# Reshaping a nanobody against a SpoIIAA-like protein

Our starting design is a nanobody with no reliably modelled position on its target, a SpoIIAA-like protein from Flavobacteriaceae. Every structure and effect on binding here comes from computer prediction, not laboratory measurement.

Target: MQEQLDFCELDFYENYVICRINEGEEIDAKKNNLQTDAIIKHFKGKPFVYITHRVNSYSVDPKIYYDSSEIESLVGFAVVGNTYLAVSNAEIEKLFLKKPFEIFTELDEAVDWAHTILKSK

Starting nanobody: QVQLQESGGGLVQAGGSLRLSCAASGRTSSIYDMGWYRQAPGKERELVATIKPSGRPVYADSVRGRFTIARDNAKNTVYLQMNSLNPEDTAVYYCNAIAEKGDTDEVAKYWGQGTQVTVSS

Predicted complex (target, then binder):
Amino acid sequence: MQEQLDFCELDFYENYVICRINEGEEIDAKKNNLQTDAIIKHFKGKPFVYITHRVNSYSVDPKIYYDSSEIESLVGFAVVGNTYLAVSNAEIEKLFLKKPFEIFTELDEAVDWAHTILKSK
Amino acid sequence: QVQLQESGGGLVQAGGSLRLSCAASGRTSSIYDMGWYRQAPGKERELVATIKPSGRPVYADSVRGRFTIARDNAKNTVYLQMNSLNPEDTAVYYCNAIAEKGDTDEVAKYWGQGTQVTVSS
Repeated sequence: MQEQLDFCELDFYENYVICRINEGEEIDAKKNNLQTDAIIKHFKGKPFVYITHRVNSYSVDPKIYYDSSEIESLVGFAVVGNTYLAVSNAEIEKLFLKKPFEIFTELDEAVDWAHTILKSK
Repeated sequence: QVQLQESGGGLVQAGGSLRLSCAASGRTSSIYDMGWYRQAPGKERELVATIKPSGRPVYADSVRGRFTIARDNAKNTVYLQMNSLNPEDTAVYYCNAIAEKGDTDEVAKYWGQGTQVTVSS
């Protein structure tokens, strides 16, 4: 199931979501809250893994990850990207999230990881 | 295309110091960032420190002020000086590099085999 926000596309699966942020976006607390609210509503409080597929260039205020760390139903966070900026920025962002956080260069690796995380709860 | 070899791990008493080294070989001209991750038993792998080609470092909060990362671009080697070690620093330490994947603008993460650091009290 797919949901479109002004700044991103959300592609929902049974217990994980793939997000694609639009080109040139600046992700701040307001946009993060809008995205998070839509995701939590979709999963109805059940555990989920969030996968951001960085096909576009955008910026993230890493302080938003403090808020994301408080989401009990968020059990894993994956970044998928194969550009230097996507990978290098994600390594720094990892320092801010107090949840399992992994960086992949292929989407199917992240999906496999999500299944592993969700089995261990 | 890039191979990483760690050395310098071992057993040390709390309050002691160790210096890790990681030498890169292969297509070393394609390397951007180098760094160190660690993984303790039963825990997620976490970033310890990363250093850009310019020499600019970034540290995890848990090691700031105790660990120093440095790189020698001529030798394609990254070092981690670890001071004031405590038992919570016990982990396998992995060297990491972000480097070009083939002849494209794409990148991949490259990993060493890991070196054990054990801090006894």

Residues are numbered sequentially along each chain, not by an antibody scheme. Each change is made to the working design, the best nanobody so far.

## Aspartate 33 to phenylalanine, aspartate 105 to isoleucine, glutamate 106 to histidine

These acidic residues, one in CDR1 and two in CDR3, have no dependable contacts yet. How does replacing them together affect affinity?

Prediction: Affinity decreases. The nanobody still finds no definite placement, so contacts cannot explain the loss or assign blame.

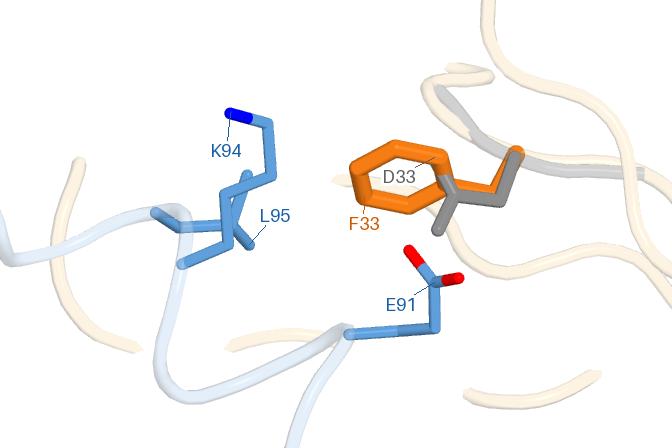
Aspartate 33 to phenylalanine near target Glu91, Lys94 and Leu95, the old binder overlaid on the new pose, with old side chain gray, new orange and target blue. Here and below, any dashes link polar atoms that lie close in one sampled model; a bond that most other predictions lack is treated as absent in the text.

## Tyrosine 32 to lysine

Tyr32, in CDR1, likewise has no established partner. Is lysine bad news for binding?

Prediction: No, it's good news. The nanobody now settles into place, with Lys32 against target Tyr84. Its long, flexible chain may fit beside that ring better than a second ring does. We keep it.

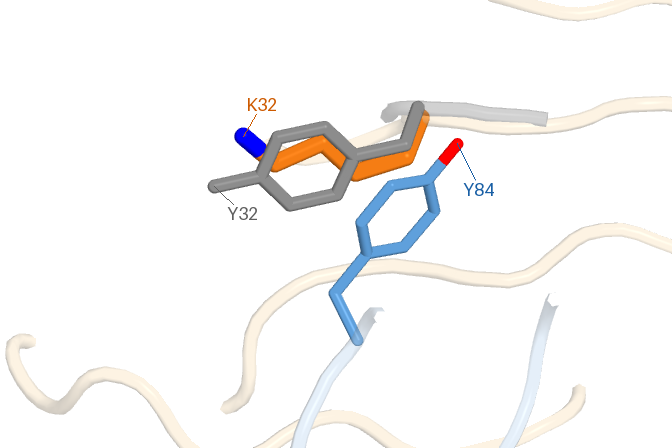
Tyrosine 32 to lysine, with target Tyr84.

## Aspartate 33 to methionine

Asp33 now hydrogen-bonds to target Tyr84 and Ser88 and rests against Tyr84, although the target's negative Glu91 lies close. Does a methionine version retain less affinity?

Prediction: Yes, far less. The placement becomes uncertain again. Methionine cannot reproduce those hydrogen bonds, which probably matter more than relieving the repulsion.

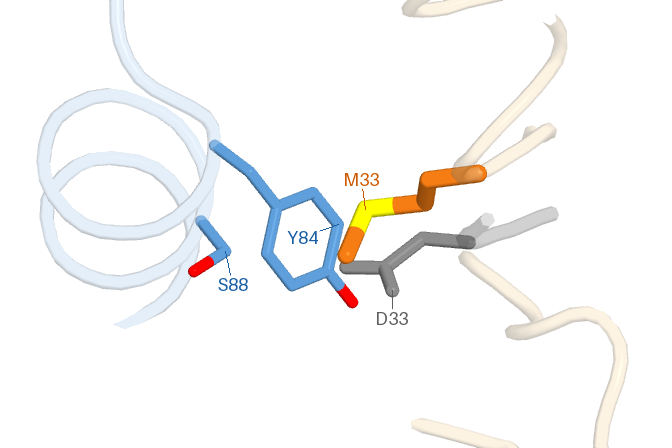
Aspartate 33 to methionine, with target Tyr84 and Ser88.

## Glutamate 106 to lysine

Glu106, in CDR3, lies against Asn82 in a target loop. What does reversing its charge do to affinity?

Prediction: Affinity increases, and Lys106 joins the working design. It touches the same residue, so contacts offer no explanation. A positive charge may simply suit this acid-rich target.

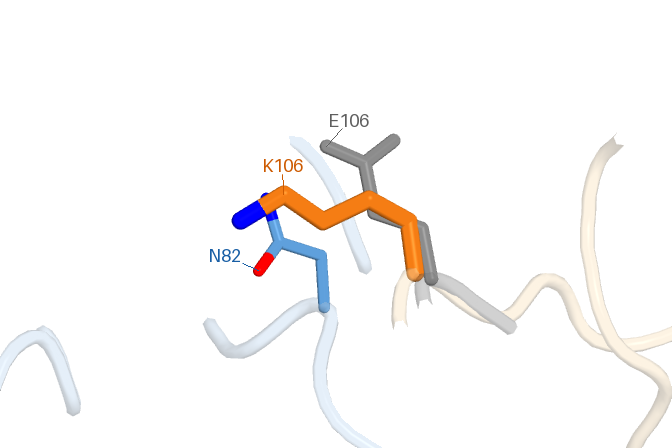
Glutamate 106 to lysine, with target Asn82.

## Isoleucine 98 to tyrosine

Ile98, in CDR3, nestles against Tyr84, Val87 and Ser88 on a target helix. Is tyrosine bad news here?

Prediction: Yes, very bad news. No reliable binding arrangement remains. The larger ring probably cannot fit where the compact, branched isoleucine sits.

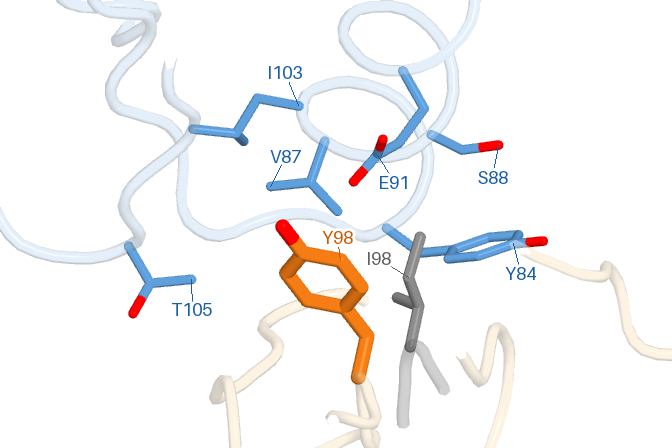
Isoleucine 98 to tyrosine, with target Tyr84, Val87, Ser88 and Glu91.

## Lysine 109 to leucine

Lys109, in CDR3, touches target Val87 and forms a salt bridge with target Glu91. Does a leucine version hold less affinity than the working design?

Prediction: No, it holds far more. Leu109 meets target Val87 and Ile103. Elsewhere, binder Asn96 gains a hydrogen bond to target Glu91, and binder Arg45 a backbone hydrogen bond to target Lys94. Covering the hydrophobic patch apparently outweighs the salt bridge. Leucine stays.

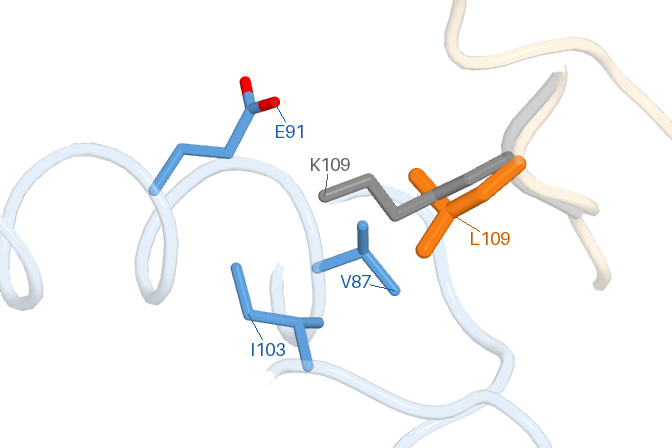
Lysine 109 to leucine, with target Val87, Glu91 and Ile103.

## Lysine 52 to leucine

Lys52, in CDR2, hydrogen-bonds to target Ser88. How does leucine affect affinity?

Prediction: There is no discernible effect. Leu52 only grazes target Tyr84 and Ser88, but binder Pro53 now leans on target Tyr84, and binder Ile98 on target Glu91. That packing may offset the lost bond. Lysine remains.

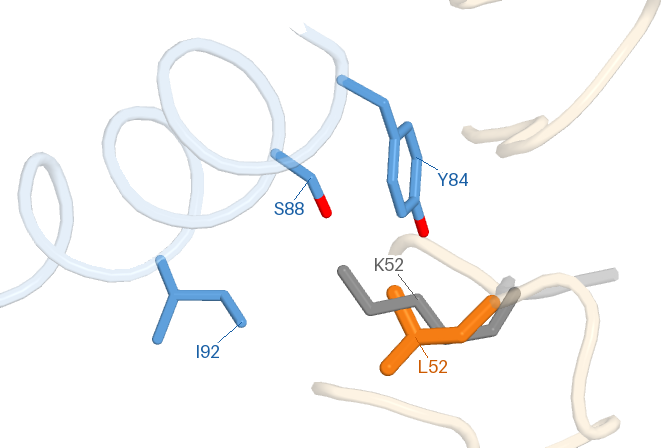
Lysine 52 to leucine, with target Tyr84, Ser88 and Ile92.

## Alanine 108 to glutamate

Ala108, in CDR3, just brushes target Thr105. Is glutamate bad news for binding?

Prediction: Neither good nor bad. Glu108 makes the same faint contact, probably leaving its charge in water. We stay with alanine.

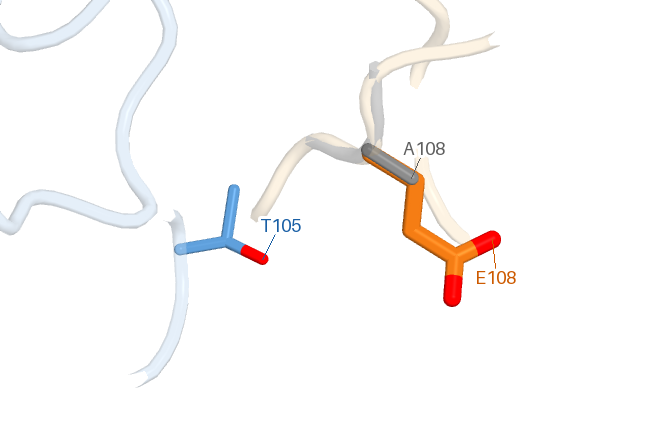
Alanine 108 to glutamate, with target Thr105.

## Asparagine 96 to tyrosine

Asn96, at the base of CDR3, hydrogen-bonds to target Glu91. Does a tyrosine version retain less affinity?

Prediction: Yes, it retains less. Tyr96 keeps that bond and adds packing on the glutamate. However, binder Arg45 loses its bond to target Lys94, and binder Val58 and Leu109 lose their packing on target Ile92 and Val87, respectively. The ring may wedge the surfaces apart.

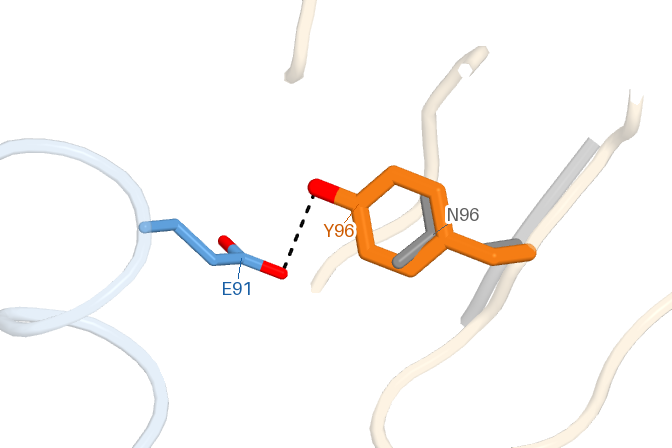
Asparagine 96 to tyrosine, with target Glu91.

## Tyrosine 59 to methionine

Tyr59, in CDR2, makes glancing contact with target Leu95. What does methionine do to affinity?

Prediction: Nothing discernible. Met59 has no lasting partner, which suggests the original contact contributes little. The change is set aside.

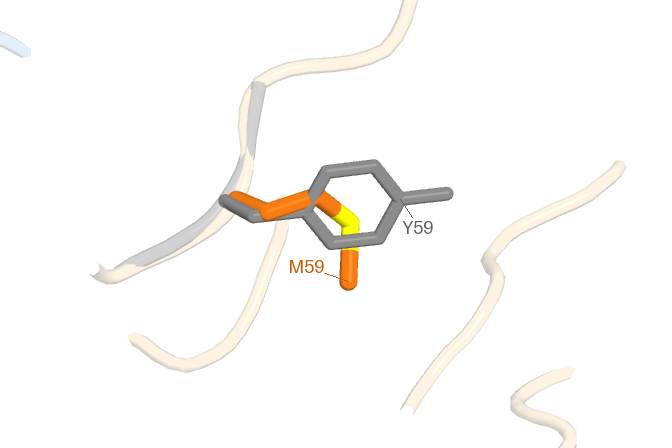
Tyrosine 59 to methionine, with no target residue near enough to draw.

## Leucine 109 to methionine

Leu109 covers target Val87 and Ile103. Is methionine bad news for binding?

Prediction: No, nor is it good news. Met109 covers both and also reaches target Glu91. Either hydrophobic chain seems to serve, and we retain leucine.

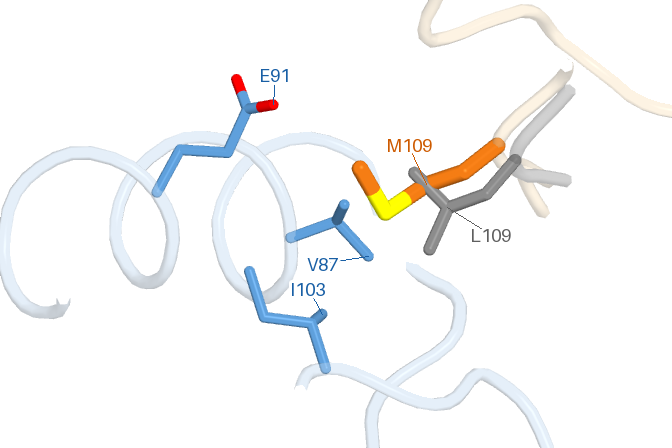
Leucine 109 to methionine, with target Val87, Glu91 and Ile103.

## Serine 30 to histidine, proline 53 to aspartate, arginine 56 to aspartate

Ser30 in CDR1 and Arg56 in CDR2 have no persistent contacts, while Pro53 skims target Tyr84. Does this combination retain less affinity?

Prediction: No, about the same. His30 and Asp56 remain unengaged, while Asp53 packs against target Tyr84 and makes a backbone hydrogen bond with it. Binder Lys52 gains a hydrogen bond to the target's Ser88 backbone, a salt bridge with its Glu91 and packing on its Ile92, which binder Val58 releases. Gains and costs may cancel, and the working design stands.

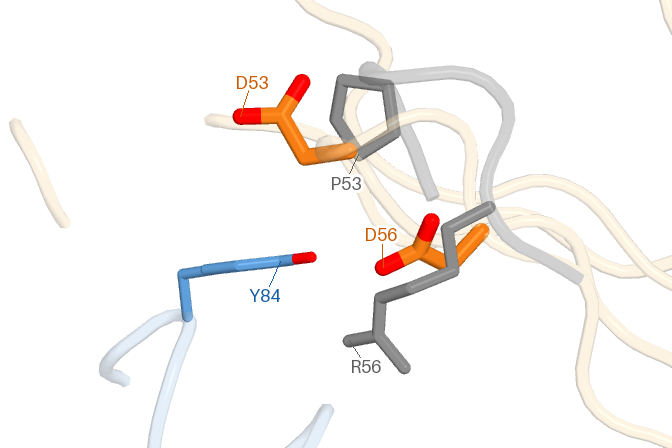
Proline 53 to aspartate and arginine 56 to aspartate, with target Tyr84.

## Valine 58 to isoleucine

Val58, in CDR2, rests on target Ile92. How does a slightly longer side chain affect affinity?

Prediction: It has no discernible effect. Ile58 rests on the same residue, apparently gaining nothing from its extra carbon. The working design is unchanged.

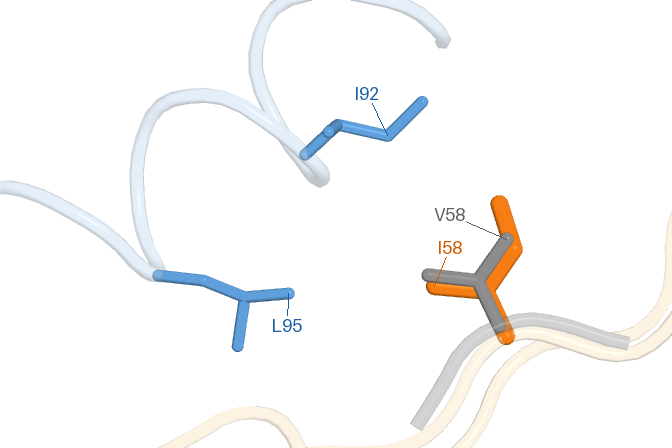
Valine 58 to isoleucine, with target Ile92 and Leu95.

## Lysine 32 to glycine

Lys32 lies along target Tyr84. Is removing its side chain bad news for binding?

Prediction: Yes, it's bad news. Gly32 hardly reaches the ring, binder Ile98 stops packing on it, and binder Arg45 loses its bond to target Lys94. Lysine thus appears to provide support of its own, beyond displacing the original tyrosine.

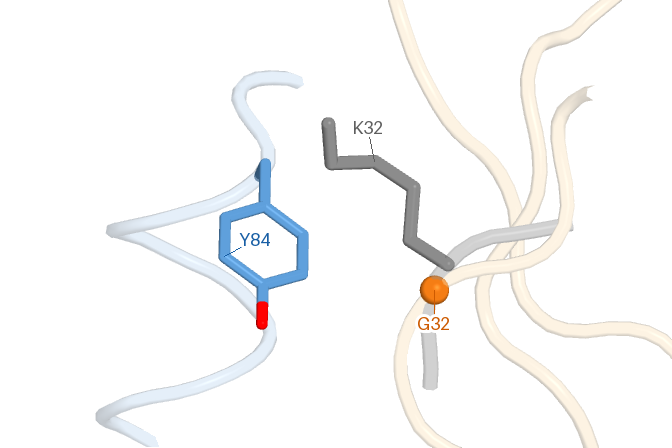
Lysine 32 to glycine, with target Tyr84.

## Lysine 52 to tyrosine, proline 53 to serine, aspartate 105 to valine

Lys52 hydrogen-bonds to target Ser88. Pro53 lightly touches target Tyr84, and Asp105 skirts target Asn82, Thr83 and Tyr84. Does this trio of changes leave less affinity?

Prediction: Yes, it leaves less. Tyr52 only brushes target Tyr84, Ser88 and Ile92, Ser53 has no stable contact, and Val105 grazes target Asn82 and Thr83. Losing the hydrogen bond without compensating packing may be the cause, though no single change can be blamed.

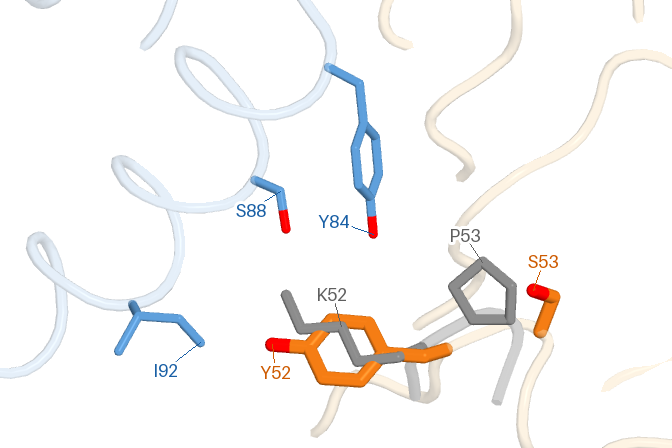
Lysine 52 to tyrosine and proline 53 to serine, with target Tyr84, Ser88 and Ile92.

## Valine 107 to asparagine

Val107, in CDR3, forms a backbone-to-backbone hydrogen bond with target Asn82 and tucks against target Thr83, Tyr84 and Val87. What does asparagine do to affinity?

Prediction: Affinity falls sharply, and the nanobody has no dependable placement. A polar amide probably suits this largely hydrophobic niche poorly, and may unsettle the backbone pairing too.

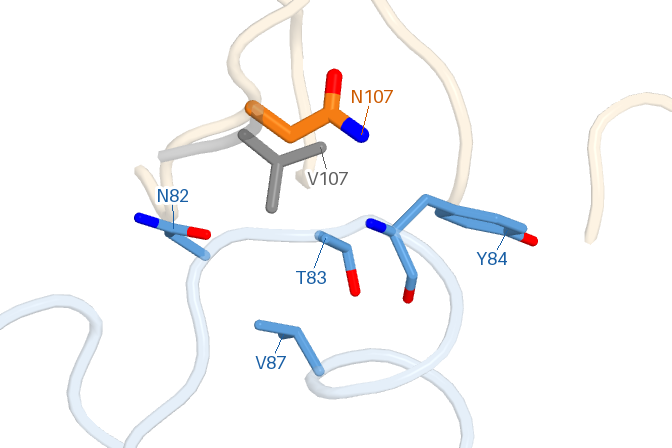
Valine 107 to asparagine, overlaid on the earlier design's pose, with target Asn82, Thr83, Tyr84 and Val87.

## Proline 53 to valine, arginine 56 to lysine, valine 58 to isoleucine

Within CDR2, Pro53 skims target Tyr84, Arg56 has no regular partner, and Val58 sits on target Ile92. Are these changes together bad news for binding?

Prediction: No, they're good news, and we keep them. Val53 packs against target Tyr84, Lys56 stays free, and Ile58 now only brushes target Leu95. Binder Lys52 gains contacts with the target's Ser88 backbone, Glu91 and Ile92, as it did in the Asp53 design, which brought no predicted gain. Ile58 alone made no difference, so Val53 is a plausible contributor, but its effect is not isolated.

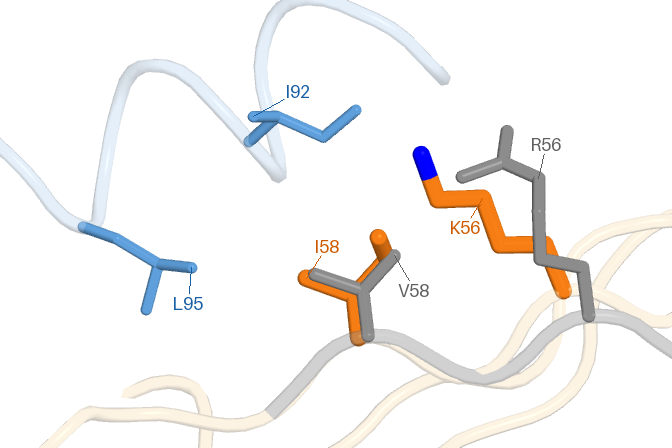
Valine 58 to isoleucine and arginine 56 to lysine, with target Ile92 and Leu95.

## The resulting design

This last design is the best overall, carrying Lys32, Val53, Lys56, Ile58, Lys106 and Leu109. It is predicted to bind far better than the start, through a confidently modelled interface.

Final nanobody: QVQLQESGGGLVQAGGSLRLSCAASGRTSSIKDMGWYRQAPGKERELVATIKVSGKPIYADSVRGRFTIARDNAKNTVYLQMNSLNPEDTAVYYCNAIAEKGDTDKVALYWGQGTQVTVSS

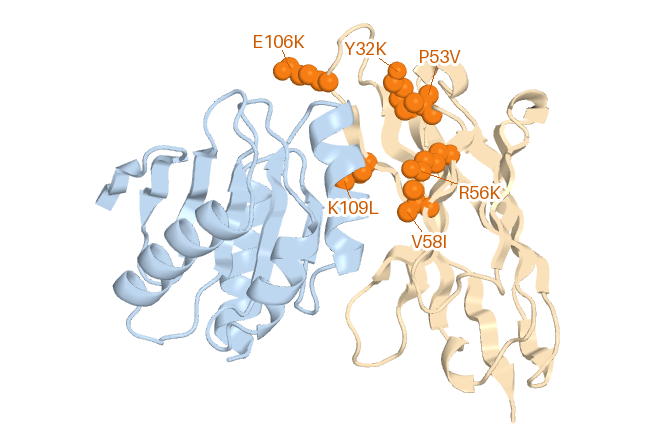
The final complex, target pale blue and binder pale orange, with side chains that differ from the start as orange spheres.

## What does this target want?

The predictions favor a binder that embraces the target helix running from Tyr84 to Leu95. Around target Tyr84 and Val87, they favor compact hydrophobic side chains at binder positions 98 and 107, with lysine at 32 and, less certainly, valine at 53. Binder position 109 does best with leucine or methionine across target Val87 and Ile103, and 106 prefers lysine to glutamate.

Small polar partners complete the modelled core: binder Asp33 for target Tyr84 and Ser88, and binder Asn96 for target Glu91. The binder's Lys52 and framework Tyr37 also engage that glutamate, while its Arg45 and Leu47 meet the helix's far end, though the framework residues go untested. Binder positions 58, 59 and 108 tolerate the replacements tried.

The predictions argue against bulky rings at binder positions 96 and 98, a polar side chain at 107, glycine at 32, and giving up the hydrogen bonds at 33. They also warn against preserving a salt bridge at 109 when a hydrophobic side chain can cover the neighbouring patch.